# Recognition of an acyltransferase domain by a minibinder

A proline, set in a proline-rich loop, lies against the binder's sheet at this site, between an exposed strand edge and a helical surface. It belongs to the target, a UDP-3-O-[3-hydroxymyristoyl] glucosamine N-acyltransferase non-repeat region domain-containing protein from a marine sediment metagenome.

Target sequence: MEKSLRELAELVEGRIERDGSVKVKGVAKVEEAKKGEITLAISEKFLHKARQSQASAVIVPLGVKDFSKPVIQVKNPRLAFAQVLELFAPQPPRPSGIHWWSPFKSLSLFPKILEFYLPYSS

Starting minibinder, 89 residues: GYSLEEMFEILKELVERLAKEKEEDIYFYAALKYSEEYDREYGEFRVIFDDGSFLHIFLYKRRVTIYMNSDEAEKVAKKIKKEFKKLLQ

Predicted starting complex, target first:
């Protein structure tokens, strides 16, 4: 699945700075973001890392101006990232067995999975 | 034994607390949902940290699955597993 930055900005009710036609096919944490991925950066530390990354776009707080990459400026960046993540997220896994089809298997993102069973109720 | 609803409330408190120990300001979502495909209730939890690290948790009656995108999220998930299993003993 692939979305334009404009489509994502509409979803999260954010404002675009720079190229709204850039294509996004996945999400990643800031330190691992690659071309075609959108990431999140809130603090100055992570905004700095996002500028140095290969991310095609970044979700940022209101007030972040003149960023070197396409951005979506939003009031609640964590919520916006969650909305975008949900768009690319898998359906619930099968109640039995392990499910590996997750869209998190993008070029720079490989989701870690921890699975454990609960005691049988008596 | 615990119902799914009881386990959901226990896990909800645990996930939020352990995530906030890592990072004070987080995105946290928790809801009981129904899967028409599997004809089954399940719990769903999401945590997002400042750097885009996340936990996405699915709770079934007999199984928990946690999807994560970072080593730091994995550390939180391992604590959740340890404490949740202890609380259900």

All structures and effects on binding described here are computed rather than measured. Each mutant is made from, and compared with, the working design, meaning the best so far.

## R63L and T65V

On the binder's fourth strand, Arg63 hydrogen-bonds to the target backbone at Arg94, Pro95 and Gly97 and forms a salt bridge with Glu115. Binder Thr65 hydrogen-bonds to the same glutamate. With R63L and T65V in place, predicted binding is stronger, and this becomes the working design.

The polar links disappear, leaving Leu63 against target Pro95 and Tyr117, and Val65 against Pro93. Compact nonpolar groups may cover these rings at a lower cost in shedding water, though neither mutation is tested alone.

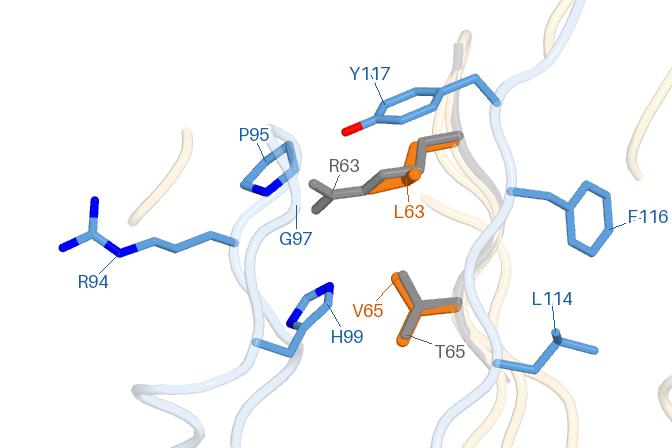
R63L and T65V near target Pro95 and Tyr117, with old side chains gray, new ones orange and target residues blue. Throughout, dashed lines are the polar contacts of just the one model drawn; the text goes by what most predictions agree on, which may be fewer bonds.

## Y27W and Y42V

Binder Tyr27, on the first strand, rests on the target helix at Arg78, Leu79 and Ala82; Tyr42, on the second, meets target Pro92. When Y27W and Y42V are introduced, the modelled complex is weaker.

Tryptophan reaches the same partners, while valine has none. Uncovering the proline is a plausible cost.

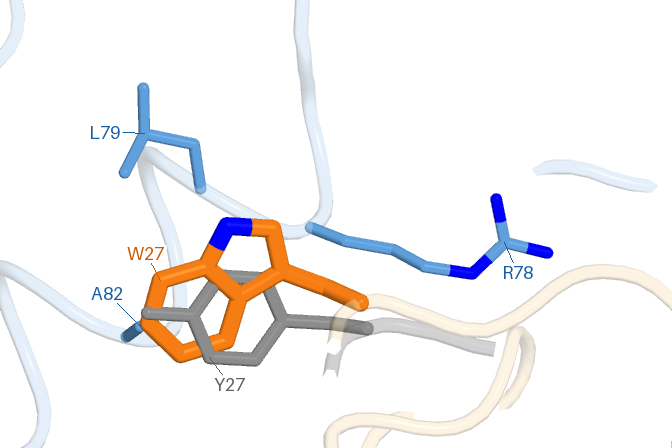
Y27W beside target Arg78, Leu79 and Ala82.

## Y42R and K81Y

Binder Tyr42 covers target Pro92, and Lys81, in the binder's second helix, lies along target Leu114 and Phe116. Computationally, the binder carrying Y42R and K81Y binds less favorably than the working design.

Arg42 trades the proline for a hydrogen bond to target Gln91, and Tyr81 keeps only Phe116. The new bond apparently fails to repay the lost nonpolar contact.

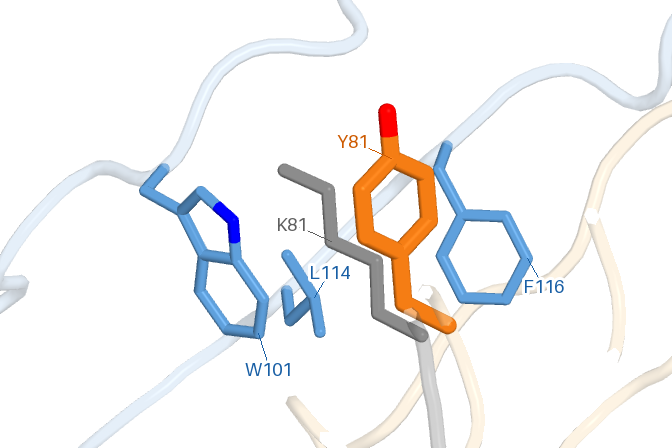
K81Y with target Trp101, Leu114 and Phe116.

## Y60H and L88R

Tyr60, on the binder's third strand, hydrogen-bonds to the backbone of target Pro93 and lies against it and Pro95. Leu88, ending the second helix, touches target Leu118 and Pro119. In predicted binding, the Y60H and L88R variant is severely impaired.

His60 makes no stable contact, and Arg88 only grazes target Ser122. Both polar replacements abandon nonpolar patches, so either could be responsible.

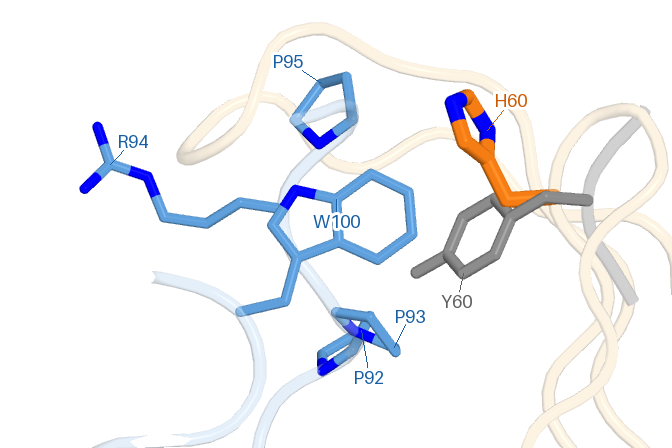
Y60H beside the target loop from Pro92 to Pro95.

## F58Y and K61E

Binder Phe58, on the third strand, sits against target Pro92 and Pro93, while loop residue Lys61 just brushes target Leu118. The F58Y and K61E mutant is expected to bind much as the working design does, and is not retained.

Both replacements keep these contacts, suggesting that the prolines accept either ring and that the loop's charge matters little.

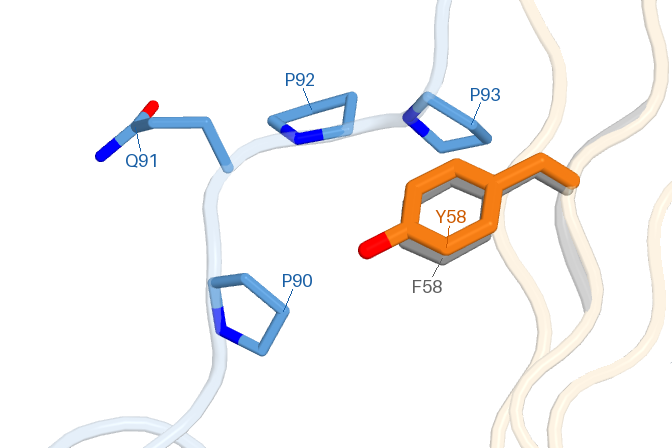
F58Y beside target Pro92 and Pro93.

## G52M and L63W

Binder Gly52, on the third strand, scarcely reaches target Lys29, Leu40 and Phe81; Leu63 contacts target Pro95 and Tyr117. With G52M and L63W in place, predicted binding is far weaker.

Met52 meets target Lys29, Val30 and Leu40, and Trp63 spreads over the proline-rich loop and hydrogen-bonds to Glu115. However, binder Asp51 loses its backbone bond to target Val30. The added bulk may gain contact by displacing its neighbors.

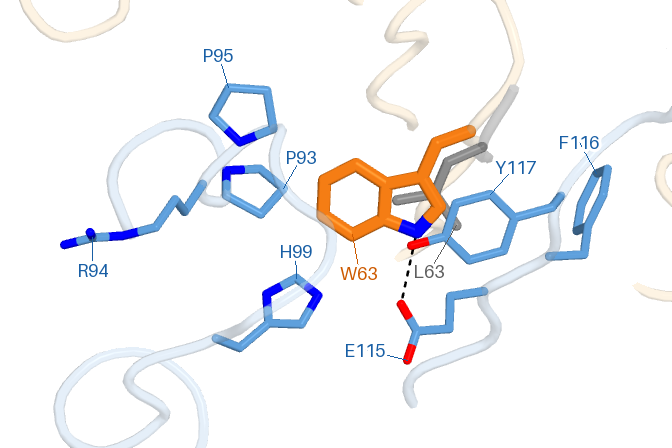
L63W among target Pro93, Pro95, Glu115 and Tyr117.

## R40I and L88W

Binder Arg40, on the second strand, leans on target Pro95, and Leu88 on target Leu118 and Pro119. When R40I and L88W are introduced, the computed complex is weaker.

Both replacements keep their partners, although binder Tyr38 slips off target Pro93. The contacts offer little further explanation.

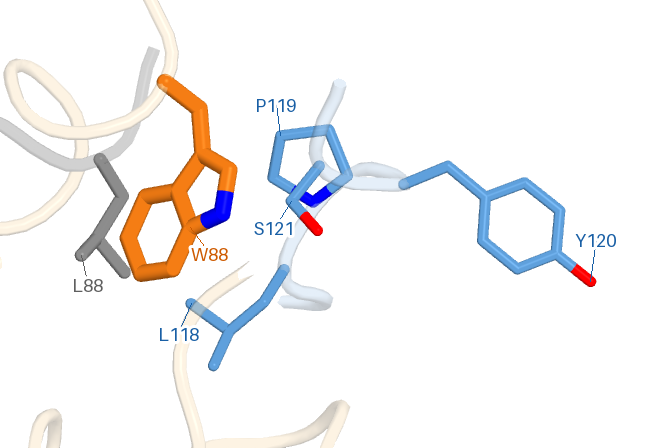
L88W beside target Leu118 and Pro119.

## M7W and S70Q

Met7, in the binder's first helix, touches target Leu118, and loop residue Ser70 touches target Lys29. Computationally, the binder carrying M7W and S70Q binds far less favorably.

The mutant cannot be placed reliably on the target, so its contacts are unknown. Both side chains grow, but crowding is only a guess.

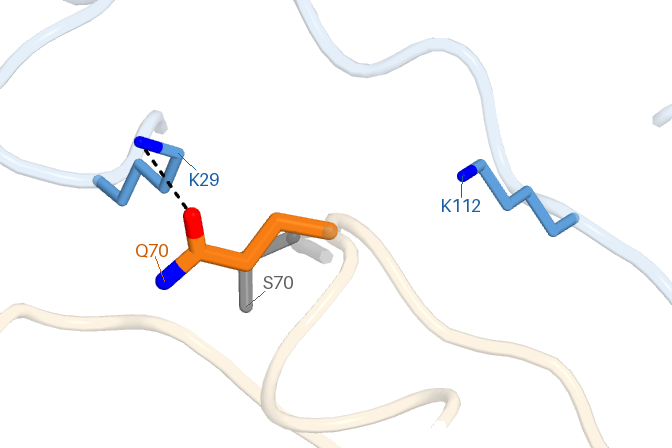
S70Q with target Lys29 and Lys112.

## I48M and Y60W

Binder Ile48, on the second strand, contacts target Phe81 and Ala82, while Tyr60 holds target Pro93 and Pro95. In modelled binding, the I48M and Y60W variant is greatly impaired.

Met48 exchanges Ala82 for target Leu85. Trp60 keeps the backbone hydrogen bond and the Pro95 contact, but neither it nor binder Tyr38 now nestles against Pro93. A hydrogen bond may be insufficient without the matching shape, though the methionine could also contribute.

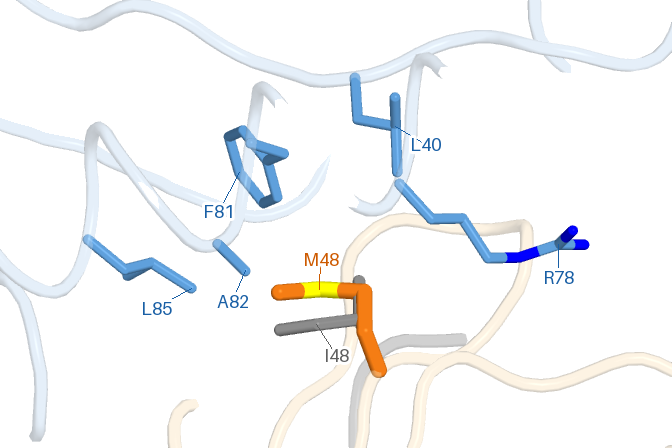
I48M among target Phe81, Ala82 and Leu85.

## R46Y and K85I

Binder Arg46, on the second strand, forms a salt bridge with target Glu86; Lys85, in the second helix, lies against target Phe116. The R46Y and K85I mutant is predicted to bind more avidly, and becomes the working design.

Tyr46 rests on target Leu85 and Glu86, and Ile85 stays on Phe116. The salt bridge seems dispensable, and isoleucine plausibly suits an aromatic face better than lysine does, but the gain belongs to the pair.

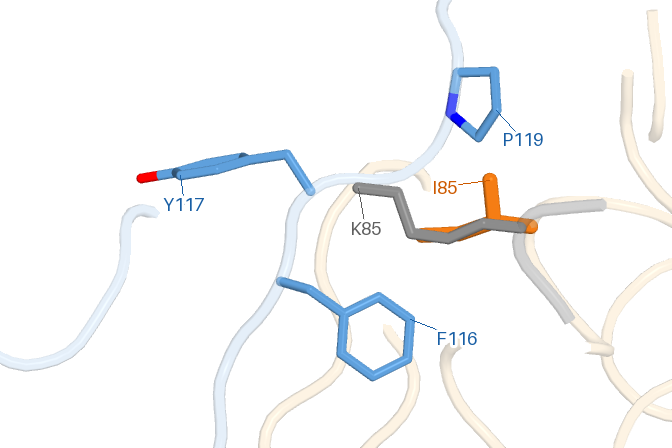
K85I near target Phe116, Tyr117 and Pro119.

## D51F and V64P

Binder loop residue Asp51 pairs its backbone with target Val30 and touches Phe46. Val64, on the binder's fourth strand, pairs likewise with target Phe116 and touches Leu118. With D51F and V64P in place, predicted binding is far weaker.

No dependable bound arrangement emerges. Proline lacks the amide hydrogen used in strand pairing and probably disrupts the shared sheet, although harm from the phenylalanine cannot be excluded.

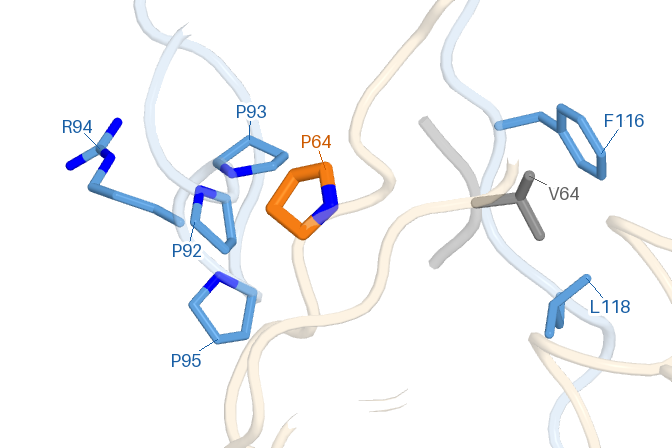
V64P, laid onto the earlier design's pose, near target Phe116 and Leu118.

## Y46I and F58Y

Binder Tyr46 contacts target Leu85 and Glu86, and Phe58 contacts target Pro92 and Pro93. When Y46I and F58Y are introduced, the modelled complex is tighter, and both are carried forward.

Ile46 keeps only Glu86, Tyr58 keeps both prolines, and binder Tyr60 now also reaches target Arg94. F58Y makes little difference alongside K61E, which hints at a role for isoleucine, a good strand former, without isolating it.

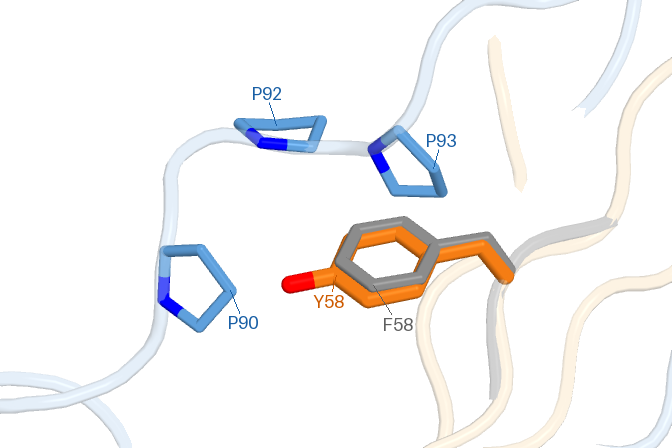
F58Y with target Pro90, Pro92 and Pro93.

## Y2F and A73G

Tyr2, near the binder's amino terminus, skims target Ser121; Ala73, in the second helix, has no regular partner. Computationally, the binder carrying Y2F and A73G binds comparably, and the working design stands.

Neither new residue engages the target steadily, which probably explains the indifference.

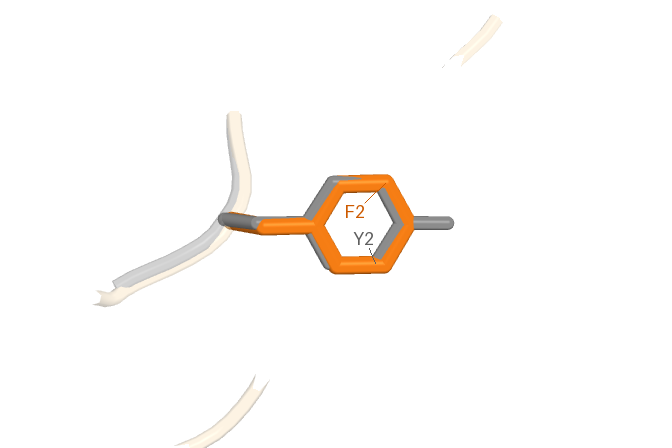
Y2F, with no target residue close enough to be drawn.

## M7K and I85L

In the binder's helices, Met7 touches target Leu118 and Ile85 touches target Phe116. In predicted binding, the M7K and I85L variant is essentially unchanged, and is set aside.

Lys7 preserves the contact, presumably through its hydrocarbon stem. The new leucine reaches both Phe116 and Leu118, and seems an equivalent aliphatic cover.

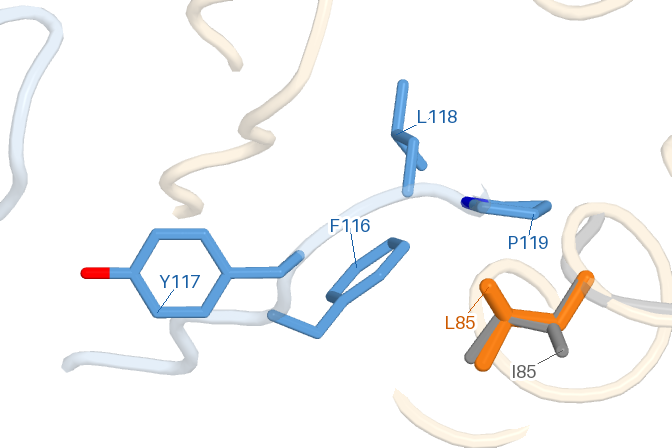
I85L beside target Phe116 and Leu118.

## D51A and S53M

Besides its links to target Val30 and Phe46, binder Asp51 now forms a salt bridge with Lys29 and lies near the like-charged Glu31. Ser53, on the binder's third strand, grazes Lys29. The D51A and S53M mutant is expected to bind about as well as the working design, which is kept.

Ala51 retains the backbone bond and touches Val30 and Phe46, while Met53 stays marginal. Removing an attraction together with a repulsion may leave the balance level.

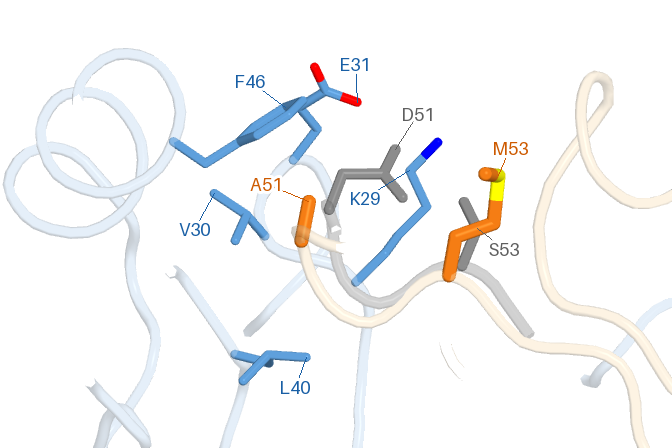
D51A and S53M near target Lys29, Val30, Glu31 and Phe46.

## Y60I and F84L

Binder Tyr60 spans target Pro93 to Pro95, and Phe84, in the second helix, covers target Phe116 and Leu118. With Y60I and F84L in place, computed binding is weaker.

Leu84 keeps both partners, but Ile60 touches only Pro93 and has no side-chain donor for its backbone. Binder Tyr38 and Arg40 also leave Pro95, so a looser hold on the loop is the likelier cause.

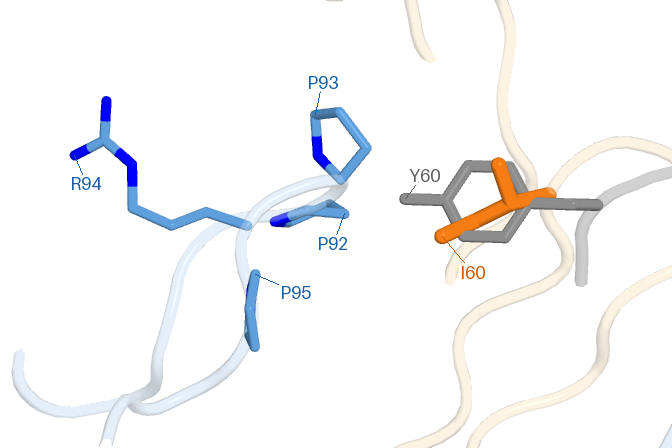
Y60I beside target Pro93, Arg94 and Pro95.

## D25G and Y60R

Binder loop residue Asp25 hydrogen-bonds through its backbone to target Arg78, and Tyr60 through its side chain to target Pro93. When D25G and Y60R are introduced, the predicted complex is much weaker.

Gly25 preserves its bond, whereas Arg60 keeps only a contact with target Pro95. No replacement tried reproduces both tyrosine's hydrogen bond and its fit across the prolines, which suggests a shared cause, although each comes with a second mutation.

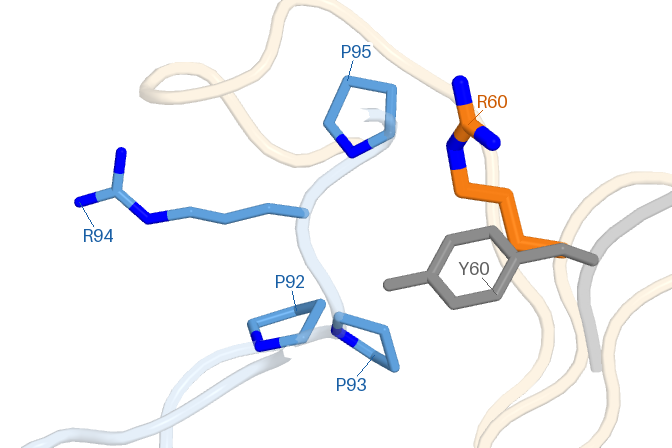
Y60R beside the target loop from Pro92 to Pro95.

## E23W and N69W

In the binder's loops, Glu23 has no steady partner, and Asn69 lightly touches target Ala28, Lys29, Glu32 and Pro111. Computationally, the binder carrying E23W and N69W binds far less favorably.

Trp23 remains unengaged, while Trp69 presses against the asparagine's neighbors and target Leu109 and Phe110. Binder Asp25 swaps its backbone bond to target Arg78 for a salt bridge. These contacts do not clearly explain so large a loss.

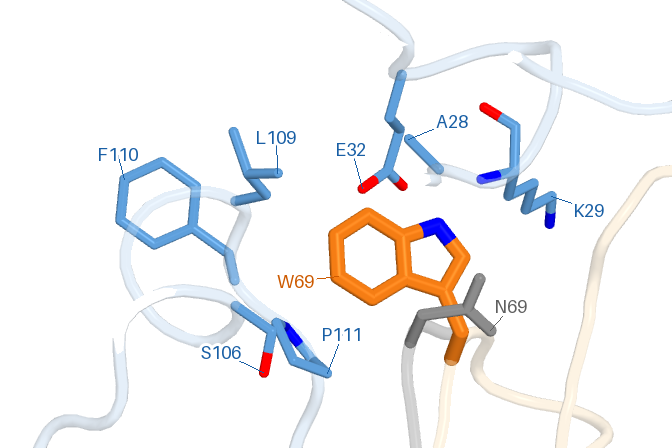
N69W among target Ala28, Lys29, Glu32 and Pro111.

## The design with R46I, F58Y, R63L, T65V and K85I

The best design overall is the one reached with Y46I and F58Y. It is predicted to bind far better than the start, with a confidently modelled interface.

Final sequence: GYSLEEMFEILKELVERLAKEKEEDIYFYAALKYSEEYDREYGEFIVIFDDGSFLHIYLYKRLVVIYMNSDEAEKVAKKIKKEFIKLLQ

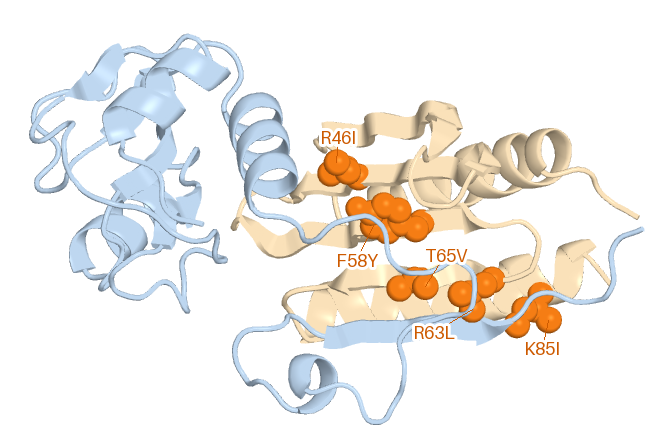
The final complex, with the target pale blue, the binder pale orange and side chains that differ from the start as orange spheres.

## What the target wants from a binder

The predictions favor a binder that extends the target's sheet, pairing the backbones of binder Val64, Ile66 and Met68 with target Phe116, Leu114 and Lys112. Alongside, they favor modest aliphatic side chains: leucine at binder position 63 with valine at 65, and isoleucine or leucine at 85.

The proline-rich loop is best served by aromatic rings, notably binder Tyr60 with its hydrogen bond, supported by Tyr38, Tyr42 and a ring at 58. Against the target helix, the favored design presents Tyr27, Ile46 and Ile48, with no salt bridge to target Glu86.

With the caution that mutations come in pairs, the predictions argue against replacing binder Tyr60 or Tyr42, putting proline in the pairing strand, or exchanging Leu88 for arginine or tryptophan. They also favor fit over bulk: every mutant that introduces tryptophan is predicted to bind less well, even when it touches more of the target.